# Antibody variants against an Anaerococcus Se/S carrier-like protein

The target was the putative Se/S carrier protein-like domain-containing protein from Anaerococcus.

Target sequence: MLGEDFVLFSFEKFEDPAAALDKLKNFDKARLIPLPPEIDAGCGYALRIREKDLTKALAILEESDYDGIFLMERDKNGRRVISSYVF

Starting antibody Fv, numbered sequentially along each chain: VH: QVQLVQSGAEVKKPGSSVKVSCKASGGSLDDYVISWVRQAPGQGLEYLGWILPEIGKTKYNEKFKGRVTITADKSTSTAYMELSSLRSEDTAVYYCARHPLGAYLGPGAFDYWGQGTMVTVSS VL: DVVMTQSPLSLPVTLGQPASISCRSSQSPTNPGLEQQLYWFQQRPGQSPRRLIYKVSNRDSGVPDRFSGSGSGTDFTLKISRVEAEDVGVYYCMQLLKGRYTFGQGTKLEIK

Predicted complex (target, then binder):
Amino acid sequence: MLGEDFVLFSFEKFEDPAAALDKLKNFDKARLIPLPPEIDAGCGYALRIREKDLTKALAILEESDYDGIFLMERDKNGRRVISSYVF
Amino acid sequence: QVQLVQSGAEVKKPGSSVKVSCKASGGSLDDYVISWVRQAPGQGLEYLGWILPEIGKTKYNEKFKGRVTITADKSTSTAYMELSSLRSEDTAVYYCARHPLGAYLGPGAFDYWGQGTMVTVSS
Amino acid sequence: DVVMTQSPLSLPVTLGQPASISCRSSQSPTNPGLEQQLYWFQQRPGQSPRRLIYKVSNRDSGVPDRFSGSGSGTDFTLKISRVEAEDVGVYYCMQLLKGRYTFGQGTKLEIK
């Protein structure tokens, strides 16, 4: 297994990432990471979850809990690639 | 091969409501966002809102907030758009369209469109 | 709110000649280092819209290679290298920005 794809939630306010993580703390591999430089948001931290868990996370998180949603994956050379989710 | 099949044309009076259906044929709505777009005669496309049918989460264009309601029935693979307090300006063809959730290199928004539903509001 | 402005709104073209349609966003992208969610749709007379180009420059399956998209920031272009009779219709750009889908006004392409 080479690597998993992840989803990142971005935030506007500093306190919002920790509150969002608390709602998802039972999600495997969910954690805060430094915001990747490709993403422009008000807060310098992102909430990472496994991509396969996105629908479950969206059932728990409300629109006001985050700013944006992004996909983080690896290309064939192992380099990180970030893209915006459509919605 | 998925097709989005919409309900038939409707003629409505001002002040009434209309509910248009959009059924995924040959597939399901799971893992897709369903969006609604309208086009008045001779005019451009105007976005109304979307639903993620798997969990019922919605977002609406602010212009239509309070008049538009988007729902879905997973058991029938059907999404619905209801527009209330109809006015003559709401006369349009209403389209549903979809996009897959989550694909990095996927084509993104609106890869399939329904055939359209003409709604005529006559005063 | 974001406004998408297309130019020209009416585009008469001689068969076999190139065509170019521009689309400008009123708002700079939030994430300039990422692929922009900018799309082009074709609507032939009497038909539903059909996606031609996704994410600025990627042709959809079955779209002829005479169609190409380009641009960045706030300025985007759809080009048709050699217009054919089947290209008659209205072309729309659309941008997804901050969870909102915004269409341009449309460009009506006609054979003159």
């Amino acid at each position: 297994m080479l690597g998993e794809d992840f989803v990142l939630f971005s935030f506007e306010k500093f306190e919002d990432p920790a509150a969002a993580l608390d709602k998802l703390k039972n999600f495997d591999k969910a954690r805060l990471i430094p915001l990747p430089p490709e993403i422009d948001a008000g807060c310098g931290y992102a909430l990472r979850i496994r991509e396969k868990d996105l629908t479950k996370a969206l059932a728990i998180l409300e629109e006001s809990d985050y700013d944006g949603i992004f996909l983080m994956e690896r290309d064939k050379n192992g380099r990180r690639v970030i893209s915006s989710y459509v919605f | 091969q998925v097709q989005l099949v919409q309900s038939g044309a409707e003629v409505k009076k001002p002040g009434s409501s209309v509910k248009v259906s959009c059924k995924a044929s040959g597939g399901s709505l799971d893992d897709y966002v369903i969006s609604w777009v309208r086009q008045a005669p001779g005019q451009g496309l105007e976005y109304l809102g979307w639903i993620l049918p798997e969990i019922g989460k919605t977002k609406y264009n602010e212009k239509f907030k309070g008049r538009v309601t988007i729902t879905a029935d997973k058991s029938t693979s059907t999404a619905y758009m209801e527009l209330s307090s109809l006015r003559s300006e709401d006369t349009a063809v209403y389209y549903c369209a979809r996009h897959p959730l989550g694909a990095y290199l996927g084509p993104g928004a609106f890869d399939y469109w329904g055939q359209g539903t003409m709604v005529t509001v006559s005063s | 709110d974001v406004v998408m402005t297309q130019s020209p709104l009416s585009l008469p073209v001689t068969l076999g000649q190139p065509a170019s349609i521009s689309c400008r966003s009123s708002q700079s992208p939030t994430n300039p280092g990422l692929e922009q969610q900018l799309y082009w749709f074709q609507q032939r007379p009497g038909q539903s819209p059909r996606r031609l180009i996704y994410k600025v420059s990627n042709r959809d399956s079955g779209v002829p290679d005479r169609f190409s998209g380009s641009g960045s920031g706030t300025d985007f272009t759809l080009k048709i290298s050699r217009v054919e009779a089947e290209d008659v219709g209205v072309y729309y750009c659309m941008q997804l920005l901050k969870g909102r889908y915004t269409f341009g006004q449309g460009t009506k392409l006609e054979i003159k």

All structures and changes in binding described here came from computation rather than measurement.

## Around the target's C-terminal tail and D40 loop

The first variant carried light L96S in CDR-L3, where the leucine had rested against target V86. With this mutation introduced, binding was predicted to stay about the same, and the starting design remained the baseline. Serine only grazed V86, and heavy L101 lost its packing against target L54. The leucine's contact apparently contributed little.

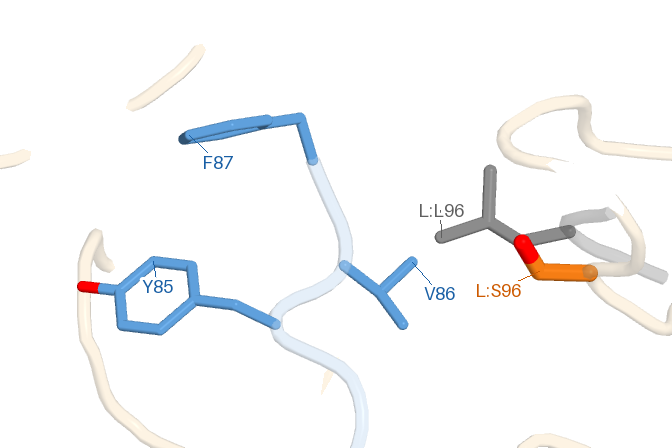
Light L96S beside target Y85, V86 and F87, with the old side chain in gray, the new one in orange and target residues in blue. Here and below, any dashes link polar atoms that lie close in one sampled model; the description keeps to bonds found in a majority of the models.

Light N31F replaced a CDR-L1 asparagine that hydrogen-bonded to the backbone of target D40 and lay against target F70. The bottom line was poorer predicted binding. The complex could not be modelled reliably, but phenylalanine cannot supply the amide's hydrogen bond, and its ring may have been too bulky beside this target loop.

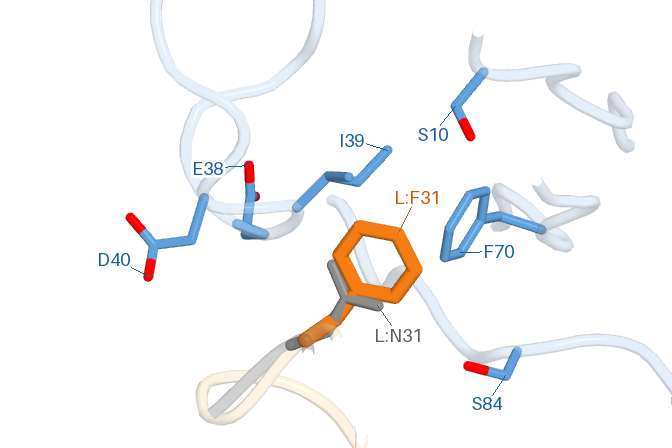
Light N31F with target E38, I39, D40 and F70.

Heavy A103P changed a CDR-H3 alanine that just brushed target E51. The proline variant was a comparable predicted hit to the baseline. It brushed E51 in the same way, while light L96 lost its packing against target V86. The loop seemed to accept a more constrained backbone without profiting from it.

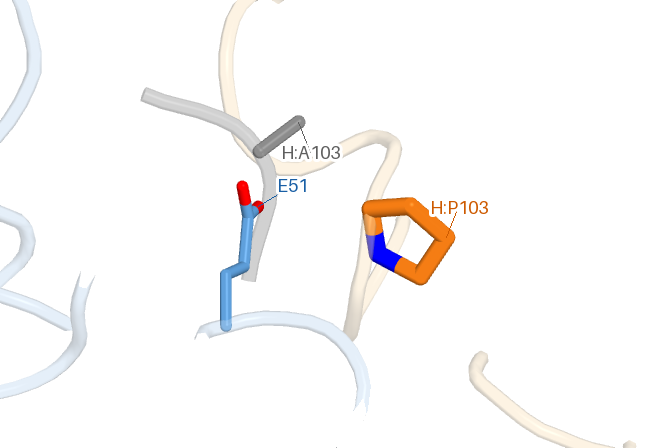
Heavy A103P near target E51, with the old binder laid onto the new pose.

Light G99D added an acidic side chain in CDR-L3, where glycine had scarcely reached target F87. Of the baseline and this variant, neither was the better predicted binder. Aspartate found no stable partner, which may explain the tie. Heavy H99 gained packing against target F87, and heavy Y104 against target Y85 and V86, without evident benefit.

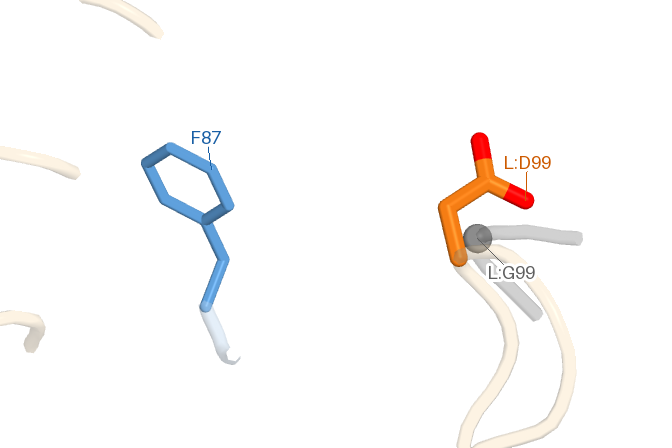
Light G99D beside target F87.

Heavy L101V shortened a CDR-H3 leucine nestled among target L54, Y85 and F87. In silico, affinity declined relative to the baseline. No dependable pose emerged, but reach was a plausible cause: valine is one carbon shorter and branches closer to the backbone, so it may not have filled the hydrophobic space between the target's helix and tail.

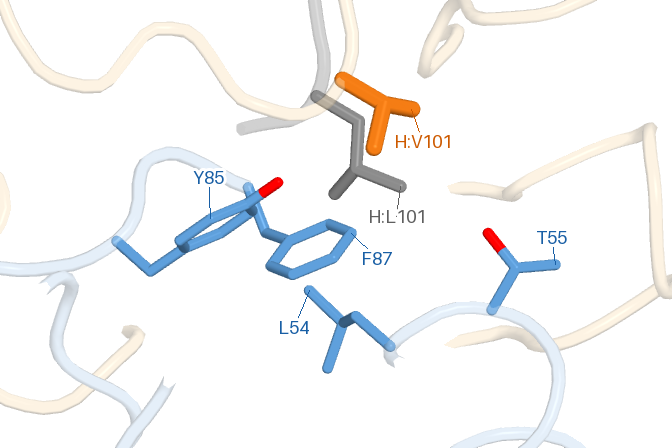
Heavy L101V among target L54, T55, Y85 and F87.

## The helical face and the neighboring strand and tail

Heavy K57W replaced a CDR-H2 lysine that donated a hydrogen bond to the backbone of target L61. Taken on its own, the mutation appeared to disfavor binding in the prediction. The binder's placement became uncertain. A broad, rigid indole was probably a poor substitute for a flexible chain that could bring its amine to a backbone carbonyl.

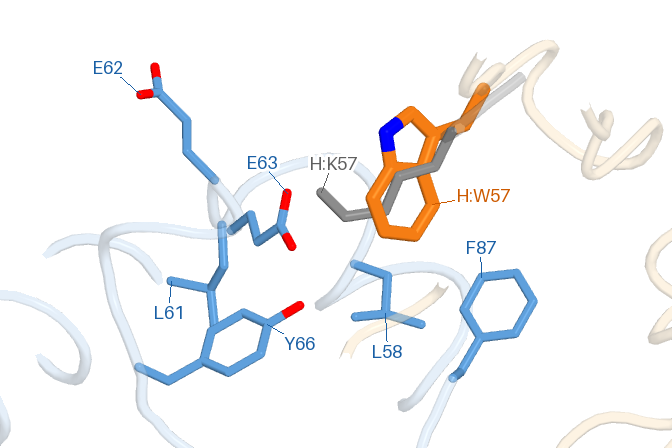
Heavy K57W with target L58, L61, E62 and E63.

Light Q37T altered a CDR-L1 glutamine hydrogen-bonded to the backbone of target S84. With threonine in place, binding was expected to remain about level. The shorter side chain lost that bond and only skimmed S84, while light L34 gained packing against target S83. Either the bond was worth little or the new packing offset its loss.

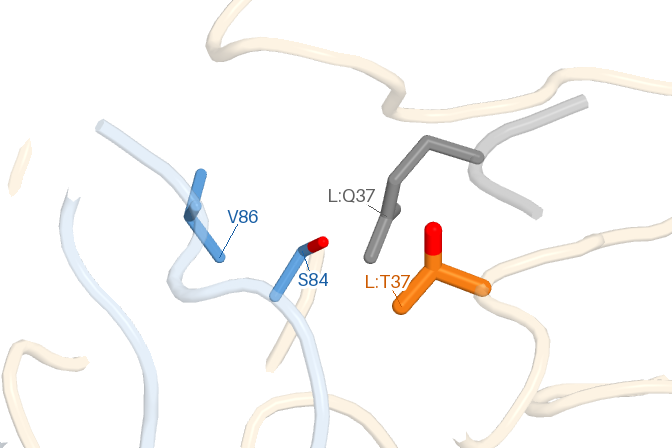
Light Q37T beside target S84 and V86.

Heavy E54D trimmed a CDR-H2 glutamate that leaned on target T55. On balance, predicted binding was unaffected. Aspartate kept the charge but hardly reached T55, suggesting that close packing by this side chain mattered little.

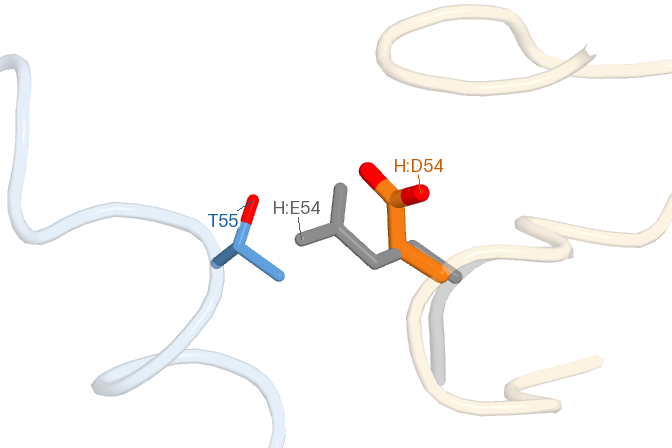
Heavy E54D next to target T55.

Light Y101F removed the hydroxyl from a CDR-L3 tyrosine in glancing contact with target V86 and F87. The resulting binder was computed to be a similar hit to the baseline. Phenylalanine settled against V86, a reasonable hydrophobic pairing but apparently too small a gain to matter.

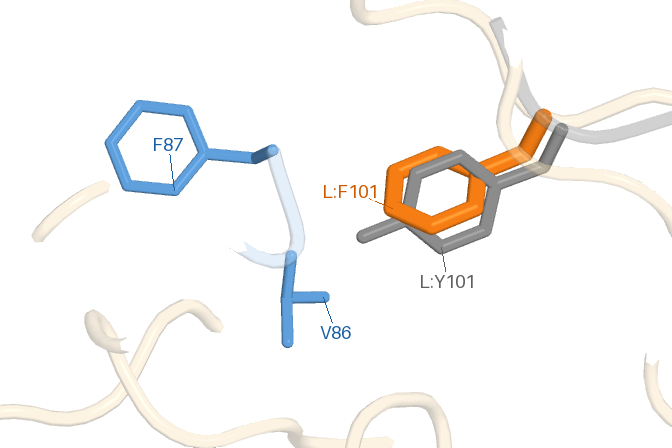
Light Y101F with target V86 and F87.

Heavy L52I rearranged a CDR-H2 leucine at the fringe of target L58 and F87. Between variant and baseline, the prediction favored neither. Isoleucine and heavy H99 both gained packing against F87, and the heavy L101 backbone formed a hydrogen bond to target Y85. These added contacts did not explain the unchanged outcome.

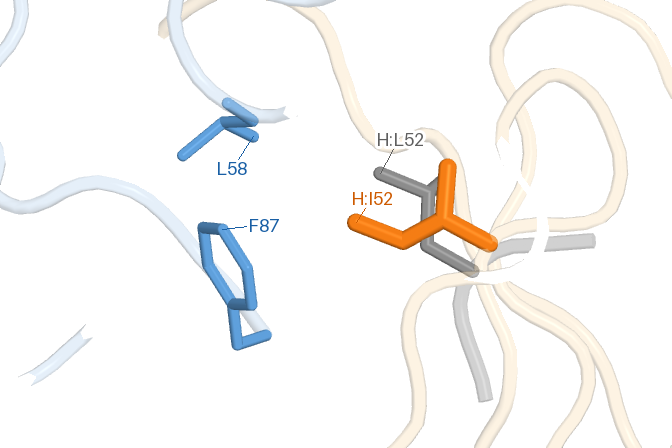
Heavy L52I beside target L58 and F87.

Heavy I55L made the opposite swap in the same loop, where isoleucine sat against the target's helical residues L58 and A59. Computed affinity fell below the baseline's. There was no trustworthy pose to inspect, but the two side chains share size and hydrophobic character, so shape was the likely issue.

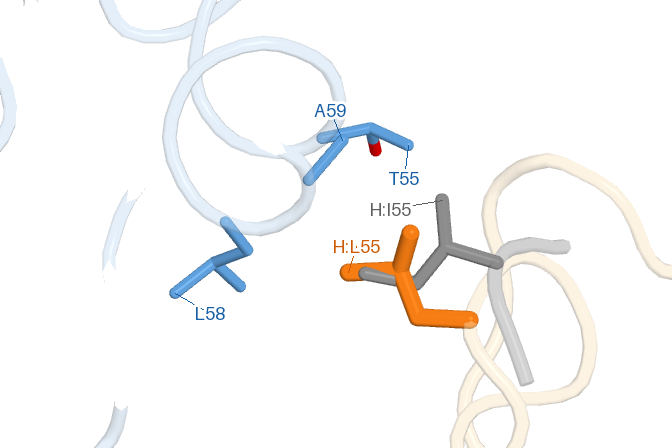
Heavy I55L with target T55, L58 and A59.

Heavy I55T put a smaller, polar residue at that same contact with target L58 and A59. By itself, it was predicted to work against binding, and again the pose was unresolved. Threonine kept isoleucine's beta branching and leucine kept its hydrophobic bulk, so the position seemed to need both. The starting design was still the baseline.

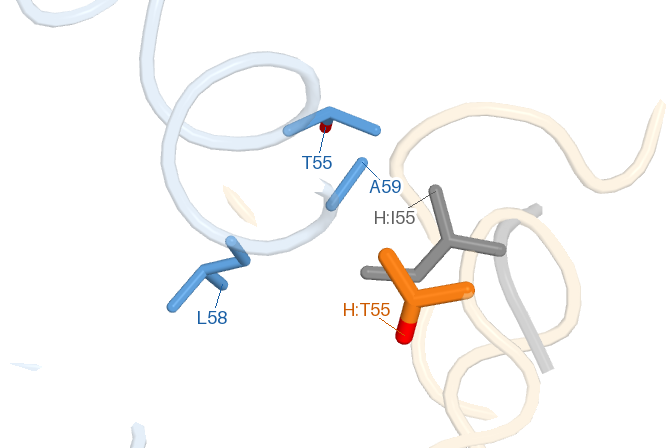
Heavy I55T with target T55, L58 and A59.

## CDR-L1 and the strand around target I82

Light E35I replaced a glutamate that had no persistent contact with the target. Once isoleucine was introduced, predicted binding improved, and this variant became the baseline. The new residue lay along target V81, I82 and S83 and formed a backbone-to-backbone hydrogen bond with I82. A hydrophobic, beta-branched residue probably suited this strand better than a charged one, covering nonpolar surface while favoring an extended backbone.

Other contacts shifted too. Light N31 traded its hydrogen bond to the target D40 backbone for one to the target P37 backbone, and gained packing against target E38. The heavy L101 backbone bonded to target Y85, while heavy K57 lost its bond to target L61.

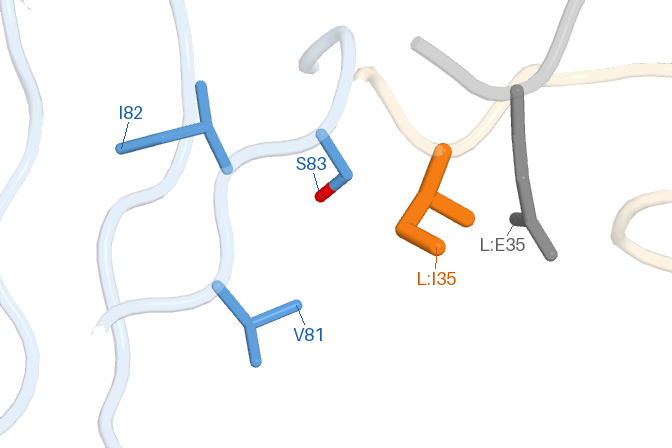
Light E35I alongside target V81, I82 and S83.

Light G33Y placed a large ring where glycine had lightly touched target E38 and I82. The upshot was weaker predicted binding than the new baseline, so glycine stayed. Tyrosine engaged those residues no more closely, and light N31 lost its packing against target D40 and a hydrogen bond to the target I39 backbone. The loop may have needed glycine's flexibility to position that asparagine.

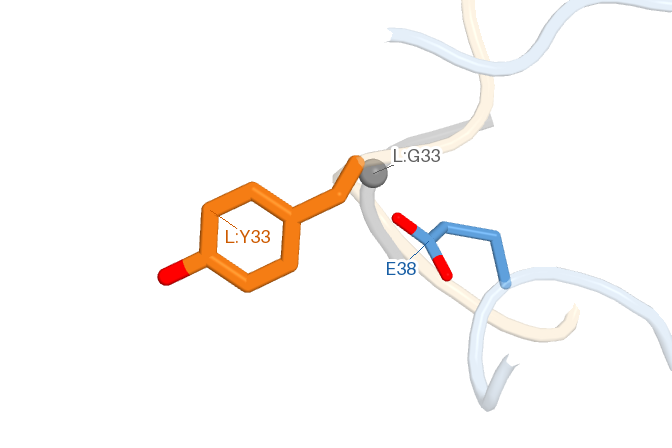
Light G33Y near target E38.

## CDR-H3 and the helix around target E51

Heavy G102Y replaced a glycine that, in this baseline, made only faint contact with target E51 and Y85. The tyrosine variant was a stronger predicted hit, and the mutation was carried forward with light E35I. The ring lay against target E51 and K52, and the residue hydrogen-bonded to target T55. Tyrosine likely suited this polar helix because it can cover the carbon stems of charged side chains while offering a hydroxyl.

Elsewhere, heavy K57 gained hydrogen bonds to the target backbone at L58 and L61, as did light Y101 at target V86. Light N31 lost its bond to target I39, so that loss alone did not rule out an improvement.

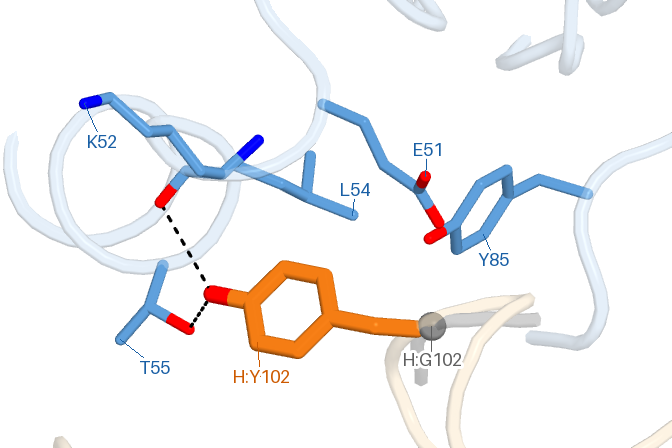
Heavy G102Y with target E51, K52, T55 and Y85.

## The light chain near target D40 and D67

Light P29H changed a CDR-L1 proline that had no lasting target contact. Neither the variant nor the baseline came out ahead in predicted binding, and proline was retained. Histidine only just reached target D40, probably too loosely to form a useful polar interaction.

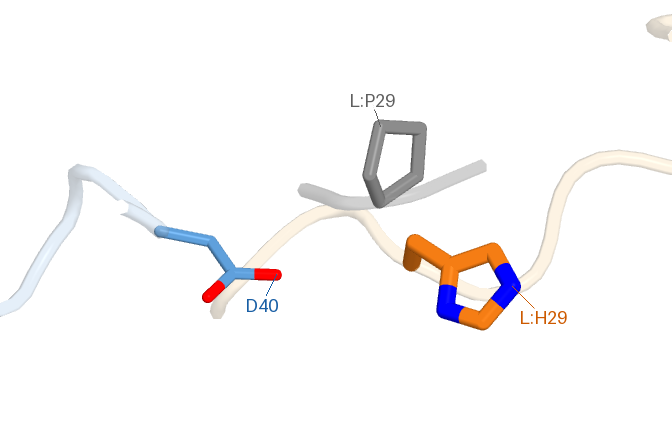
Light P29H near target D40.

Light K98N removed a CDR-L3 lysine that formed a salt bridge with target D67. Modelled affinity was on par with the baseline, which kept its lysine. Asparagine made no consistent target contact. The bridge may have offered little net benefit, as is common when water competes for surface charges.

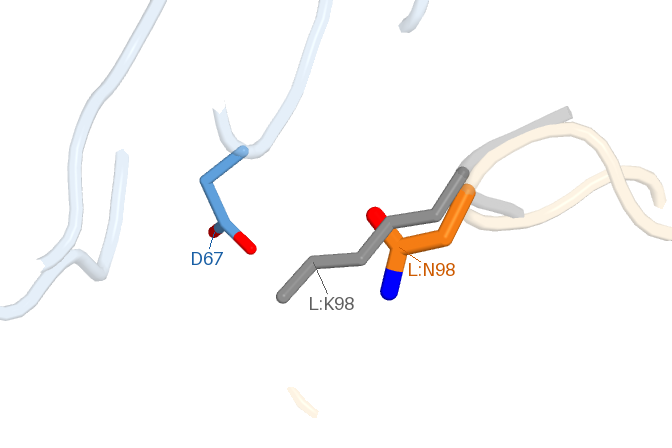
Light K98N beside target D67.

Light G99Q returned to the CDR-L3 glycine at the edge of target F87. Considered alone, the mutation appeared to favor binding in the model, and it joined the baseline. Glutamine hydrogen-bonded to the backbone of target D67. Being longer and neutral, it could plausibly donate a bond that aspartate could not, although light G99D had been tried on an earlier baseline.

Light Y101 moved its hydrogen bond from the target V86 backbone to that of F87 and also gained packing there. Light N31 regained its bond to target I39. The salt bridge between light K98 and target D67 disappeared, again suggesting that it was dispensable.

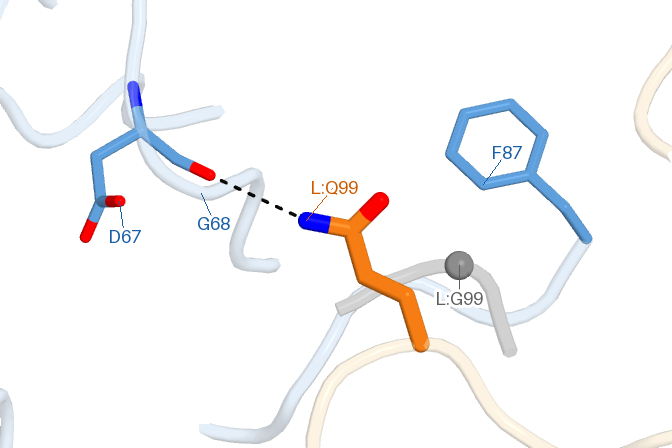
Light G99Q with target D67, G68 and F87.

## The interface as a whole

The best design combined light E35I, heavy G102Y and light G99Q. It ranked far above the start in predicted binding, and its interface was modelled with confidence.

Final sequence: VH: QVQLVQSGAEVKKPGSSVKVSCKASGGSLDDYVISWVRQAPGQGLEYLGWILPEIGKTKYNEKFKGRVTITADKSTSTAYMELSSLRSEDTAVYYCARHPLYAYLGPGAFDYWGQGTMVTVSS VL: DVVMTQSPLSLPVTLGQPASISCRSSQSPTNPGLIQQLYWFQQRPGQSPRRLIYKVSNRDSGVPDRFSGSGSGTDFTLKISRVEAEDVGVYYCMQLLKQRYTFGQGTKLEIK

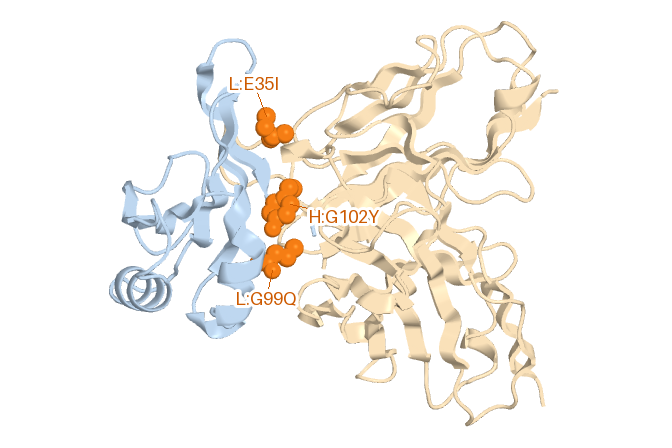
The final complex, with the target in pale blue, the binder in pale orange and the side chains that differ from the start as orange spheres.

The predictions favored a binder that enclosed the target's tail, with heavy V33, W50, H99 and L101 and light Y101 gathered around target F87. Hydrophobic shape seemed to matter: leucine was preferred to valine at heavy 101, and isoleucine to leucine or threonine at heavy 55, against target L58 and A59.

Around that core, they favored a hydrophobic, strand-friendly isoleucine at light 35 along target V81 to S83, a hydrogen-bonding aromatic at heavy 102 against the helix, and a long, neutral amide at light 99 reaching the target D67 backbone. The original contacts of light L96, Q37 and K98 and heavy E54 appeared more negotiable. The changes to avoid, by these predictions, were shrinking or reshaping the fitted hydrophobic residues at heavy 55 and 101, and putting bulky aromatics in place of light G33 or the backbone-binding light N31 and heavy K57.